# Mutations in an antibody Fv against a helix-turn-helix domain protein

The target is a helix-turn-helix domain protein from Bacteroidota.

Target sequence: MIRDSDKITLKQLGGRIKVLRLAKKLTFRKMALRCNVDFSDIQKIESGKVNITVITLIELAKALEVEPMELLNFNES

Starting Fv, with VH and VL each numbered sequentially: VH: EVQLQQSGAELVKPGASVKLSCKASGYTFTDDFMHWVKQRPGRGLEWIGRIDPLLDEAKYNLKFKSKATLTVDKPSSTAYMQLSSLTSEDSAVYYCARGSDELYNAMDYWGQGTTLTVSS VL: QAVVTQESALTTSPGETVTLTCRSSTGADLDDHNVNWVQEKPRHLFTGLIGGDNNRVPGVPARFSGSLIGNKAALTITGAQTEDEAIYFCALDTGSAVVFGGGTKLTVL

Modelled complex:
């Protein structure tokens, strides 16, 4: 389902989300209060374990108060 | 540092209820989950459930859903587990364990355990 | 639901590298879940070792490491010490439930 090469990309996305979440001093549970994504799903996303939809990406960006494109900027870490 | 202090041993009769406590210190109580775990000799560990002290919201292992009730008292940083309709199968050591939000809900710190003996 | 299995016992020697394993009996990938490791020492002394598959709990010695590939999670002790003699449990966190393995008794001779 998820190829090994795709797992690298998903971990990069998760790493970017983590940087932004910690910059706002959010726990997973507090971040989940800001969007329609359960805290356990946010944990899996940060761990690179889930291939997410564009809609989920937009929800995470909303919770982090950034443009969705910033979540795909892996070179910032 | 982080400490979880559990209530003392209990000796109770079948059919009764008991409320076990777990007092947390050394961290912000509402930042992390609290798990409850059952251990019987030679039978390993069973997860009973966890409670989110921030939202006062619990999730349970289906095997324990009608047996256990998890609550918290935020001002005292104390988690509680009530066990109802006790039988000899409930005789065990019960632990609370902190579920670290940042370590993906891992049980990083554990209480010392409370021994429950259900005896007729 | 998922059943998680571990070796019942392993024996190693001081300085040796030993690997403890944790498998899903249903064949489901553990990649979709978080695997945690817990150590039980005598007198019911439980401590967390690894969270989120491979993240050491602060204060846990560097000789402990976690990994996860497919349906197998592993706890590796690189250069085992006599004080590492203990029972080790893996715990599979599915998000809605936690399932413990049966525990591995590690003997260090």

All structures and binding effects here are model predictions, and experiments might show something different.

## The VH loops and CDR-L1

If the binder is given tyrosine in place of VH Asp32 and aspartate in place of VL Asn34, it is predicted to bind about as well as the starting design, which remains the running best. The pair removes a negative charge from CDR-H1 and adds one to CDR-L1. Neither design is placed reliably on the target, so no contacts can be assigned.

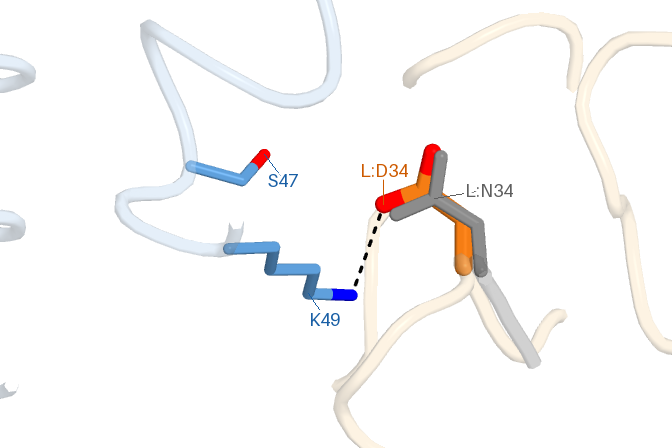
Aspartate in place of VL Asn34, with the old side chain gray, the new one orange, and target Ser47 and Lys49 blue. In every panel, a dashed line is a polar contact in that particular model; a bond that most other predictions lack is treated as absent in the text.

The variant with phenylalanine in place of VH Asp52 is expected to bind worse than the running best. A bulky ring replaces a small acid in CDR-H2. With the binding mode still uncertain, added size and lost charge are both possible causes.

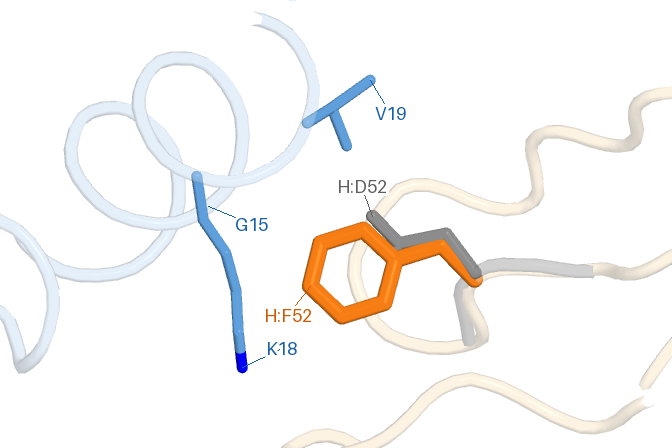
Phenylalanine in place of VH Asp52, with the old binder laid onto the new pose, beside target Gly15, Lys18 and Val19.

Serine in place of VH Asp52 weakens predicted binding. No dependable contacts emerge, but serine is small and polar, so bulk alone is unlikely to explain both losses at this position.

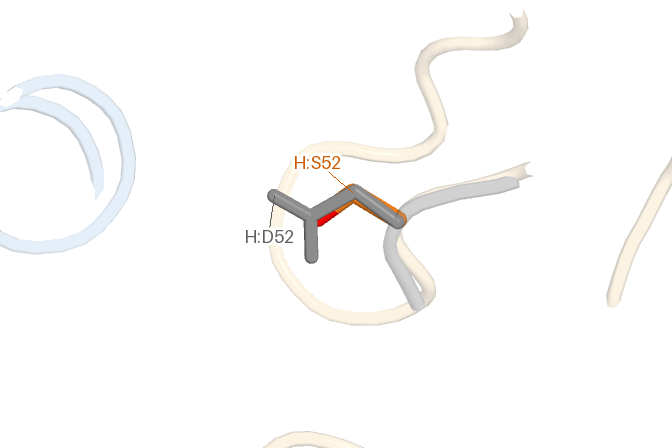
Serine in place of VH Asp52, with the old binder superimposed on the new pose.

The binder bearing threonine in place of VH Phe33 is modelled to hold the target about as well as the running best. Its placement remains unresolved. The aromatic ring at this CDR-H1 position appears dispensable in the starting design, but removing it brings no evident benefit, and the running best is unchanged.

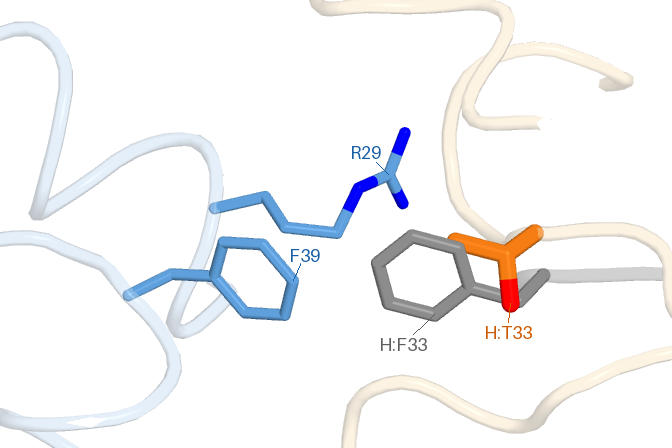
Threonine in place of VH Phe33, near target Arg29 and Phe39.

With lysine in place of VH Asp31 and tryptophan in place of VH Tyr104, the complex is predicted to form less readily. One mutation reverses a charge in CDR-H1, and the other enlarges an aromatic side chain in CDR-H3. The geometry is too uncertain to explain the loss, and either mutation could be responsible.

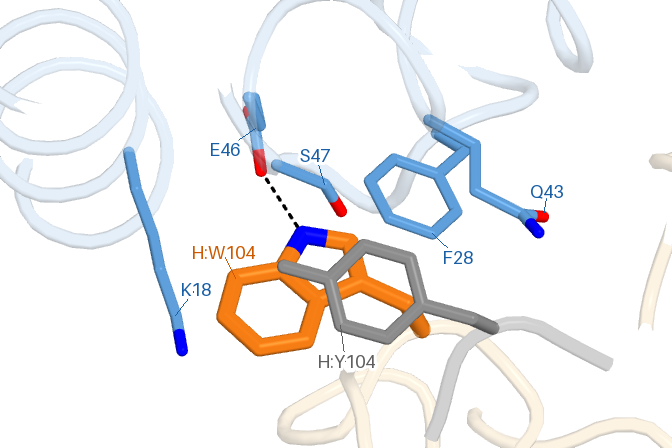
Tryptophan in place of VH Tyr104, among target Lys18, Phe28, Gln43, Glu46 and Ser47.

If glutamate stands in place of VH Asp32, the binder is expected to bind about equally well. The mutation keeps the charge and lengthens the side chain by one methylene group. Whereas the aspartate has no reliable placement, the glutamate just grazes target Arg29. So marginal a contact seems to add little, and the mutation is not kept.

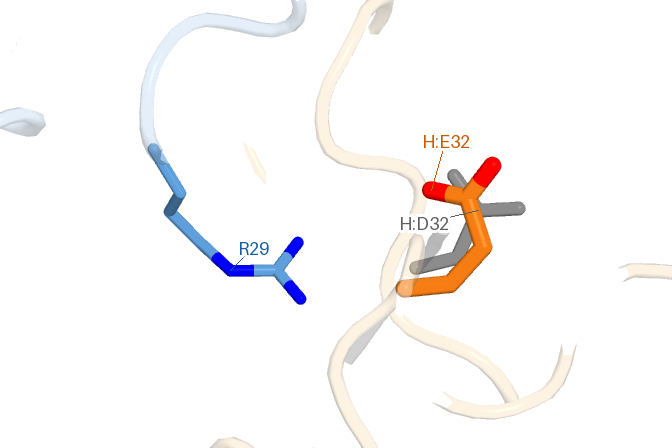
Glutamate in place of VH Asp32, beside target Arg29.

The mutant with leucine in place of VH Asp31 and isoleucine in place of VH Asp32 is predicted to bind worse. Two adjacent acids become hydrophobic, with no trustworthy contacts before or after. Both mutants that remove VH Asp31 lose ground, which suggests that this acid is useful, although neither changes it alone.

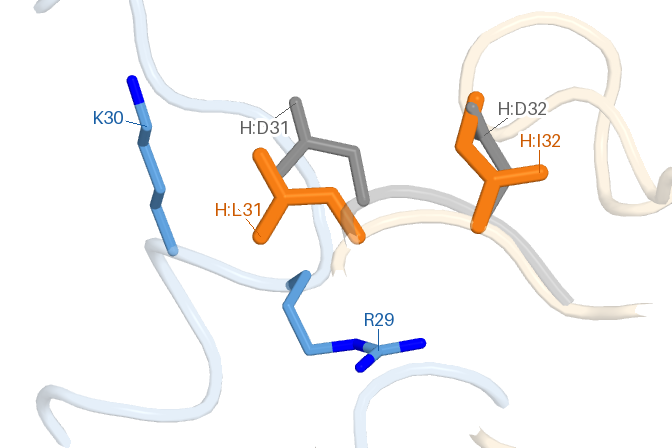
Leucine in place of VH Asp31 and isoleucine in place of VH Asp32, with the old binder laid onto the new pose, near target Arg29 and Lys30.

## Position 30 of each chain and CDR-H2

Glutamine in place of VH Thr30 makes little difference to predicted binding. The threonine's contacts are undetermined, while the glutamine forms a backbone hydrogen bond to target Arg29. That bond, with a neutral side chain at this CDR-H1 position, is apparently not enough to improve on the starting design.

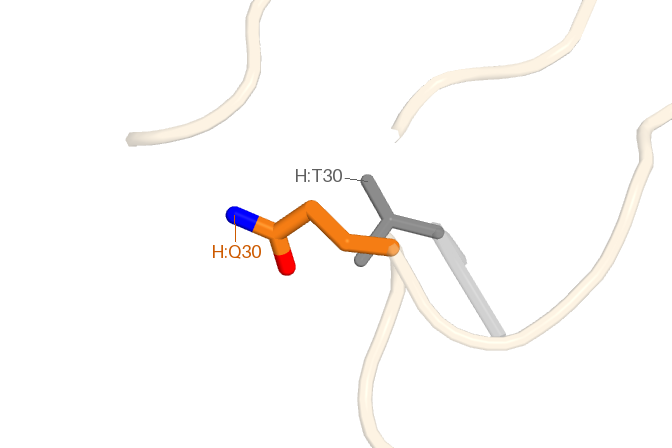
Glutamine in place of VH Thr30.

The binder bearing isoleucine in place of VL Leu30 is computed to bind about as well as the running best. This conservative mutation in CDR-L1 moves a branch point while preserving size and hydrophobicity. It leaves the binding mode unsettled and is not carried forward.

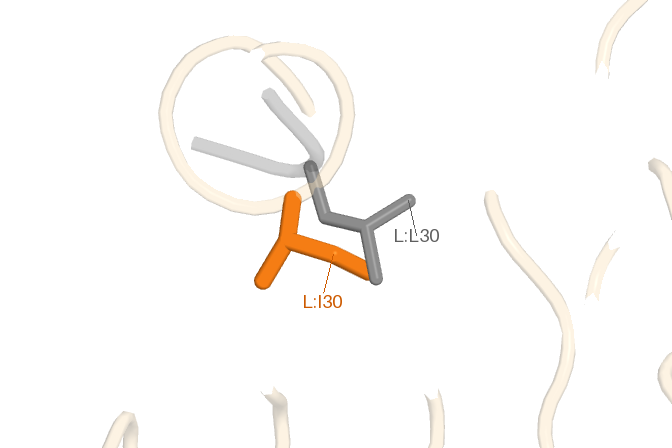
Isoleucine in place of VL Leu30.

With glutamine in place of VH Asp52, the complex is expected to form less readily. Again there are no reliable contacts to compare. Glutamine can form hydrogen bonds but has no charge. Since aromatic, small polar and amide replacements all fare worse, the carboxylate is the likeliest requirement at this position.

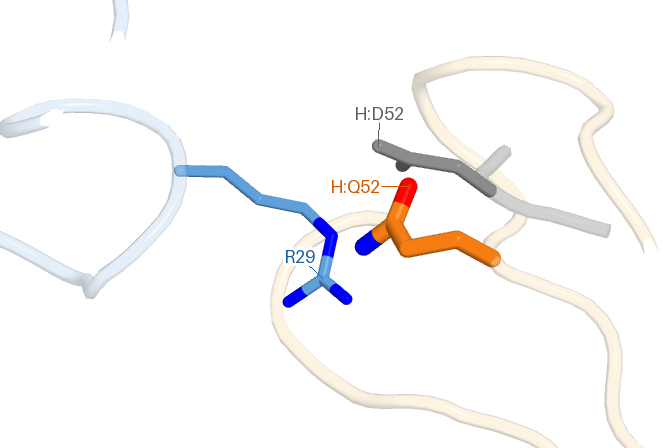
Glutamine in place of VH Asp52, beside target Arg29.

If glutamate is put in place of VL Leu30, predicted binding stays about the same. Neither residue can be located with confidence against the target. The position accepts both a hydrophobic and a charged replacement, which suggests that its side chain contributes little. The starting design is still the running best.

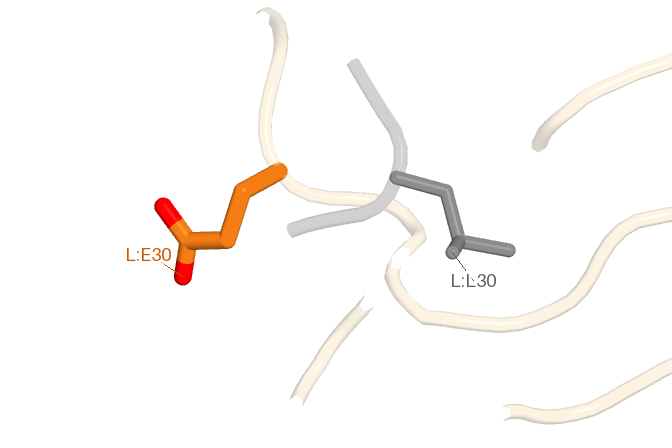
Glutamate in place of VL Leu30.

The variant with aspartate in place of VH Thr30 is predicted to bind better, and it becomes the running best. Unlike the starting design, it has a defined position on the target, where VH Asp30 makes a backbone hydrogen bond to target Arg29. Glutamine makes the same bond without any gain, so the advantage probably comes from the side chain. An added negative charge would suit the neighbourhood of target Arg29 and Lys30, although this aspartate forms no salt bridge in this mutant.

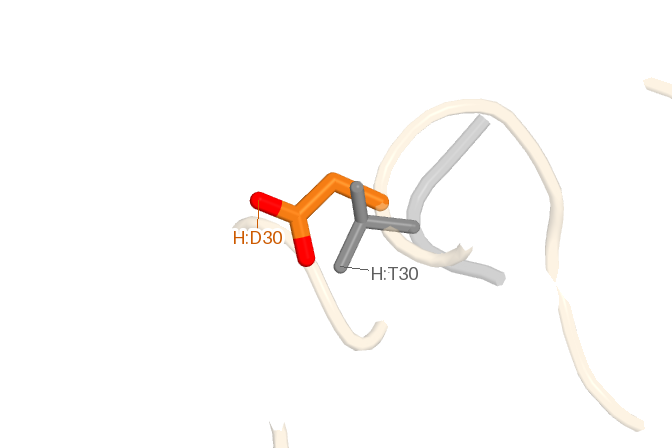
Aspartate in place of VH Thr30.

Alanine in place of VH Asp30, together with isoleucine in place of VH Leu54, makes predicted binding worse. In the running best, VH Asp30 has its backbone bond to target Arg29, and VH Leu54 in CDR-H2 rests against target Arg29 and Lys30. The mutant no longer settles into a reliable orientation. Alanine removes the charge, and isoleucine, which branches closer to the backbone, may fit less well along the aliphatic stems of those basic residues. The two effects cannot be separated, and neither mutation is kept.

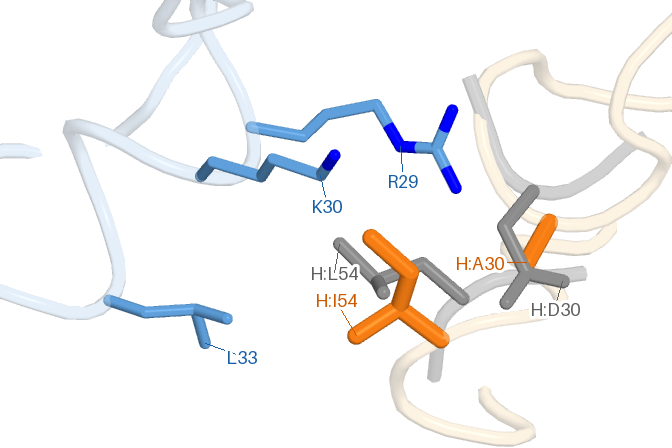
Isoleucine in place of VH Leu54 and alanine in place of VH Asp30, with target Arg29, Lys30 and Leu33.

## Packing positions in the VH loops

The binder bearing lysine in place of VH Tyr104 is predicted to hold the target better than the running best, and the mutation is carried forward alongside VH Asp30. Like the tyrosine, this CDR-H3 lysine lies against target Phe28 and Gln43, presumably using its long hydrocarbon stem where the ring was.

The contacts that change are elsewhere. VH Asp30 gains a salt bridge with target Lys30. Target Lys49 switches partners, giving up a backbone hydrogen bond from VL His33 and a salt bridge with VL Asp53 for packing and a salt bridge with VL Asp31. The gain may therefore reflect a resettling of the interface around a slimmer, more flexible side chain.

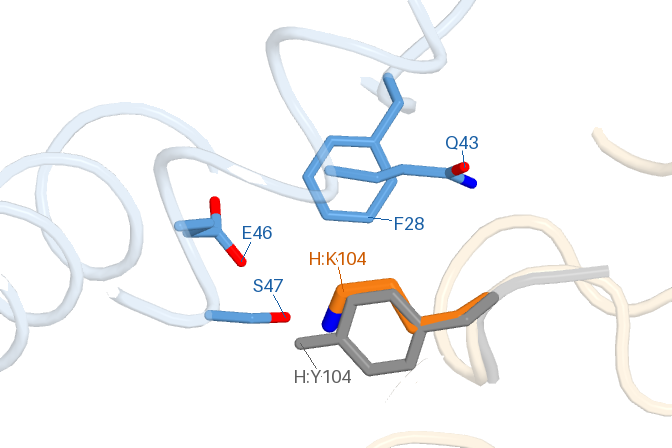
Lysine in place of VH Tyr104, among target Phe28, Gln43, Glu46 and Ser47.

With threonine in place of VH Phe33 and phenylalanine in place of VH Leu55, the complex is predicted to form more readily, and this mutant becomes the running best. VH Phe33 presses against target Arg29 and Phe39, whereas the threonine only brushes Arg29. In CDR-H2 the change runs the other way: VH Leu55 scarcely reaches target Leu33, while the phenylalanine lies against both Arg29 and Leu33 of the target.

There are apparent costs as well. VH Asp101 loses its backbone hydrogen bond to target Gln43, and VL Asp31 stops packing against target Lys49. VH Lys104 leaves target Phe28 and comes close to the like charge of target Lys49. The new aromatic packing may outweigh these losses. Threonine alone is neutral in the starting design, which fits that reading, but the background differs and VH Phe55 is never tested alone, so the gain belongs to the pair.

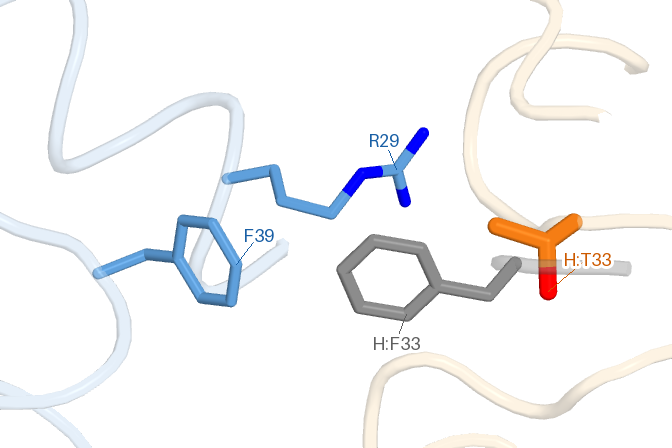
Threonine in place of VH Phe33, beside target Arg29 and Phe39.

## The whole interface

The best design overall carries four VH mutations: aspartate in place of Thr30, threonine in place of Phe33, phenylalanine in place of Leu55 and lysine in place of Tyr104. VL is unchanged. The design is predicted to bind far better than the starting Fv, and its interface is modelled with confidence.

Final Fv: VH: EVQLQQSGAELVKPGASVKLSCKASGYTFDDDTMHWVKQRPGRGLEWIGRIDPLFDEAKYNLKFKSKATLTVDKPSSTAYMQLSSLTSEDSAVYYCARGSDELKNAMDYWGQGTTLTVSS VL: QAVVTQESALTTSPGETVTLTCRSSTGADLDDHNVNWVQEKPRHLFTGLIGGDNNRVPGVPARFSGSLIGNKAALTITGAQTEDEAIYFCALDTGSAVVFGGGTKLTVL

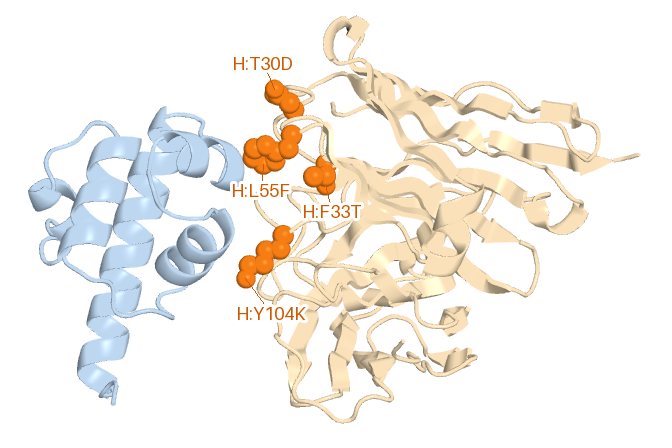
The whole final complex, with the target pale blue, the binder pale orange and the side chains that differ from the start as orange spheres.

The predictions favor an acidic binder centred on target Arg29 and Lys30. VH Asp30 and Asp31 each make a backbone hydrogen bond to that arginine and a salt bridge with that lysine. VH Asp52 and Asp101 both form salt bridges with target Arg29, which plausibly explains why every replacement tried for VH Asp52 is unfavorable. VH Asp101 also lies against target Thr27 and Phe28 and hydrogen-bonds to the target backbone at Phe28 and Arg29. Further acids extend the interface: VH Glu102 pairs with target Lys18 and Arg21, VL Asp32 pairs with target Lys49, and VL Asp53 hydrogen-bonds to target Ser47.

Beside these charges, the predictions favor hydrophobic side chains at VH 54 and 55, where leucine and phenylalanine together cover target Arg29, Lys30 and Leu33. No ring is needed at VH 33, and lysine is preferred to tyrosine at VH 104, next to target Gln43. Two like-charge approaches remain, VH Glu102 near target Glu46 and VH Lys104 near target Lys49, and the effect of relieving them is untested.

The change most clearly to avoid is a neutral residue at VH 52. Removing the acids at VH 30 or 31 also appears to weaken predicted binding, although the evidence at VH 31 comes only from double mutants.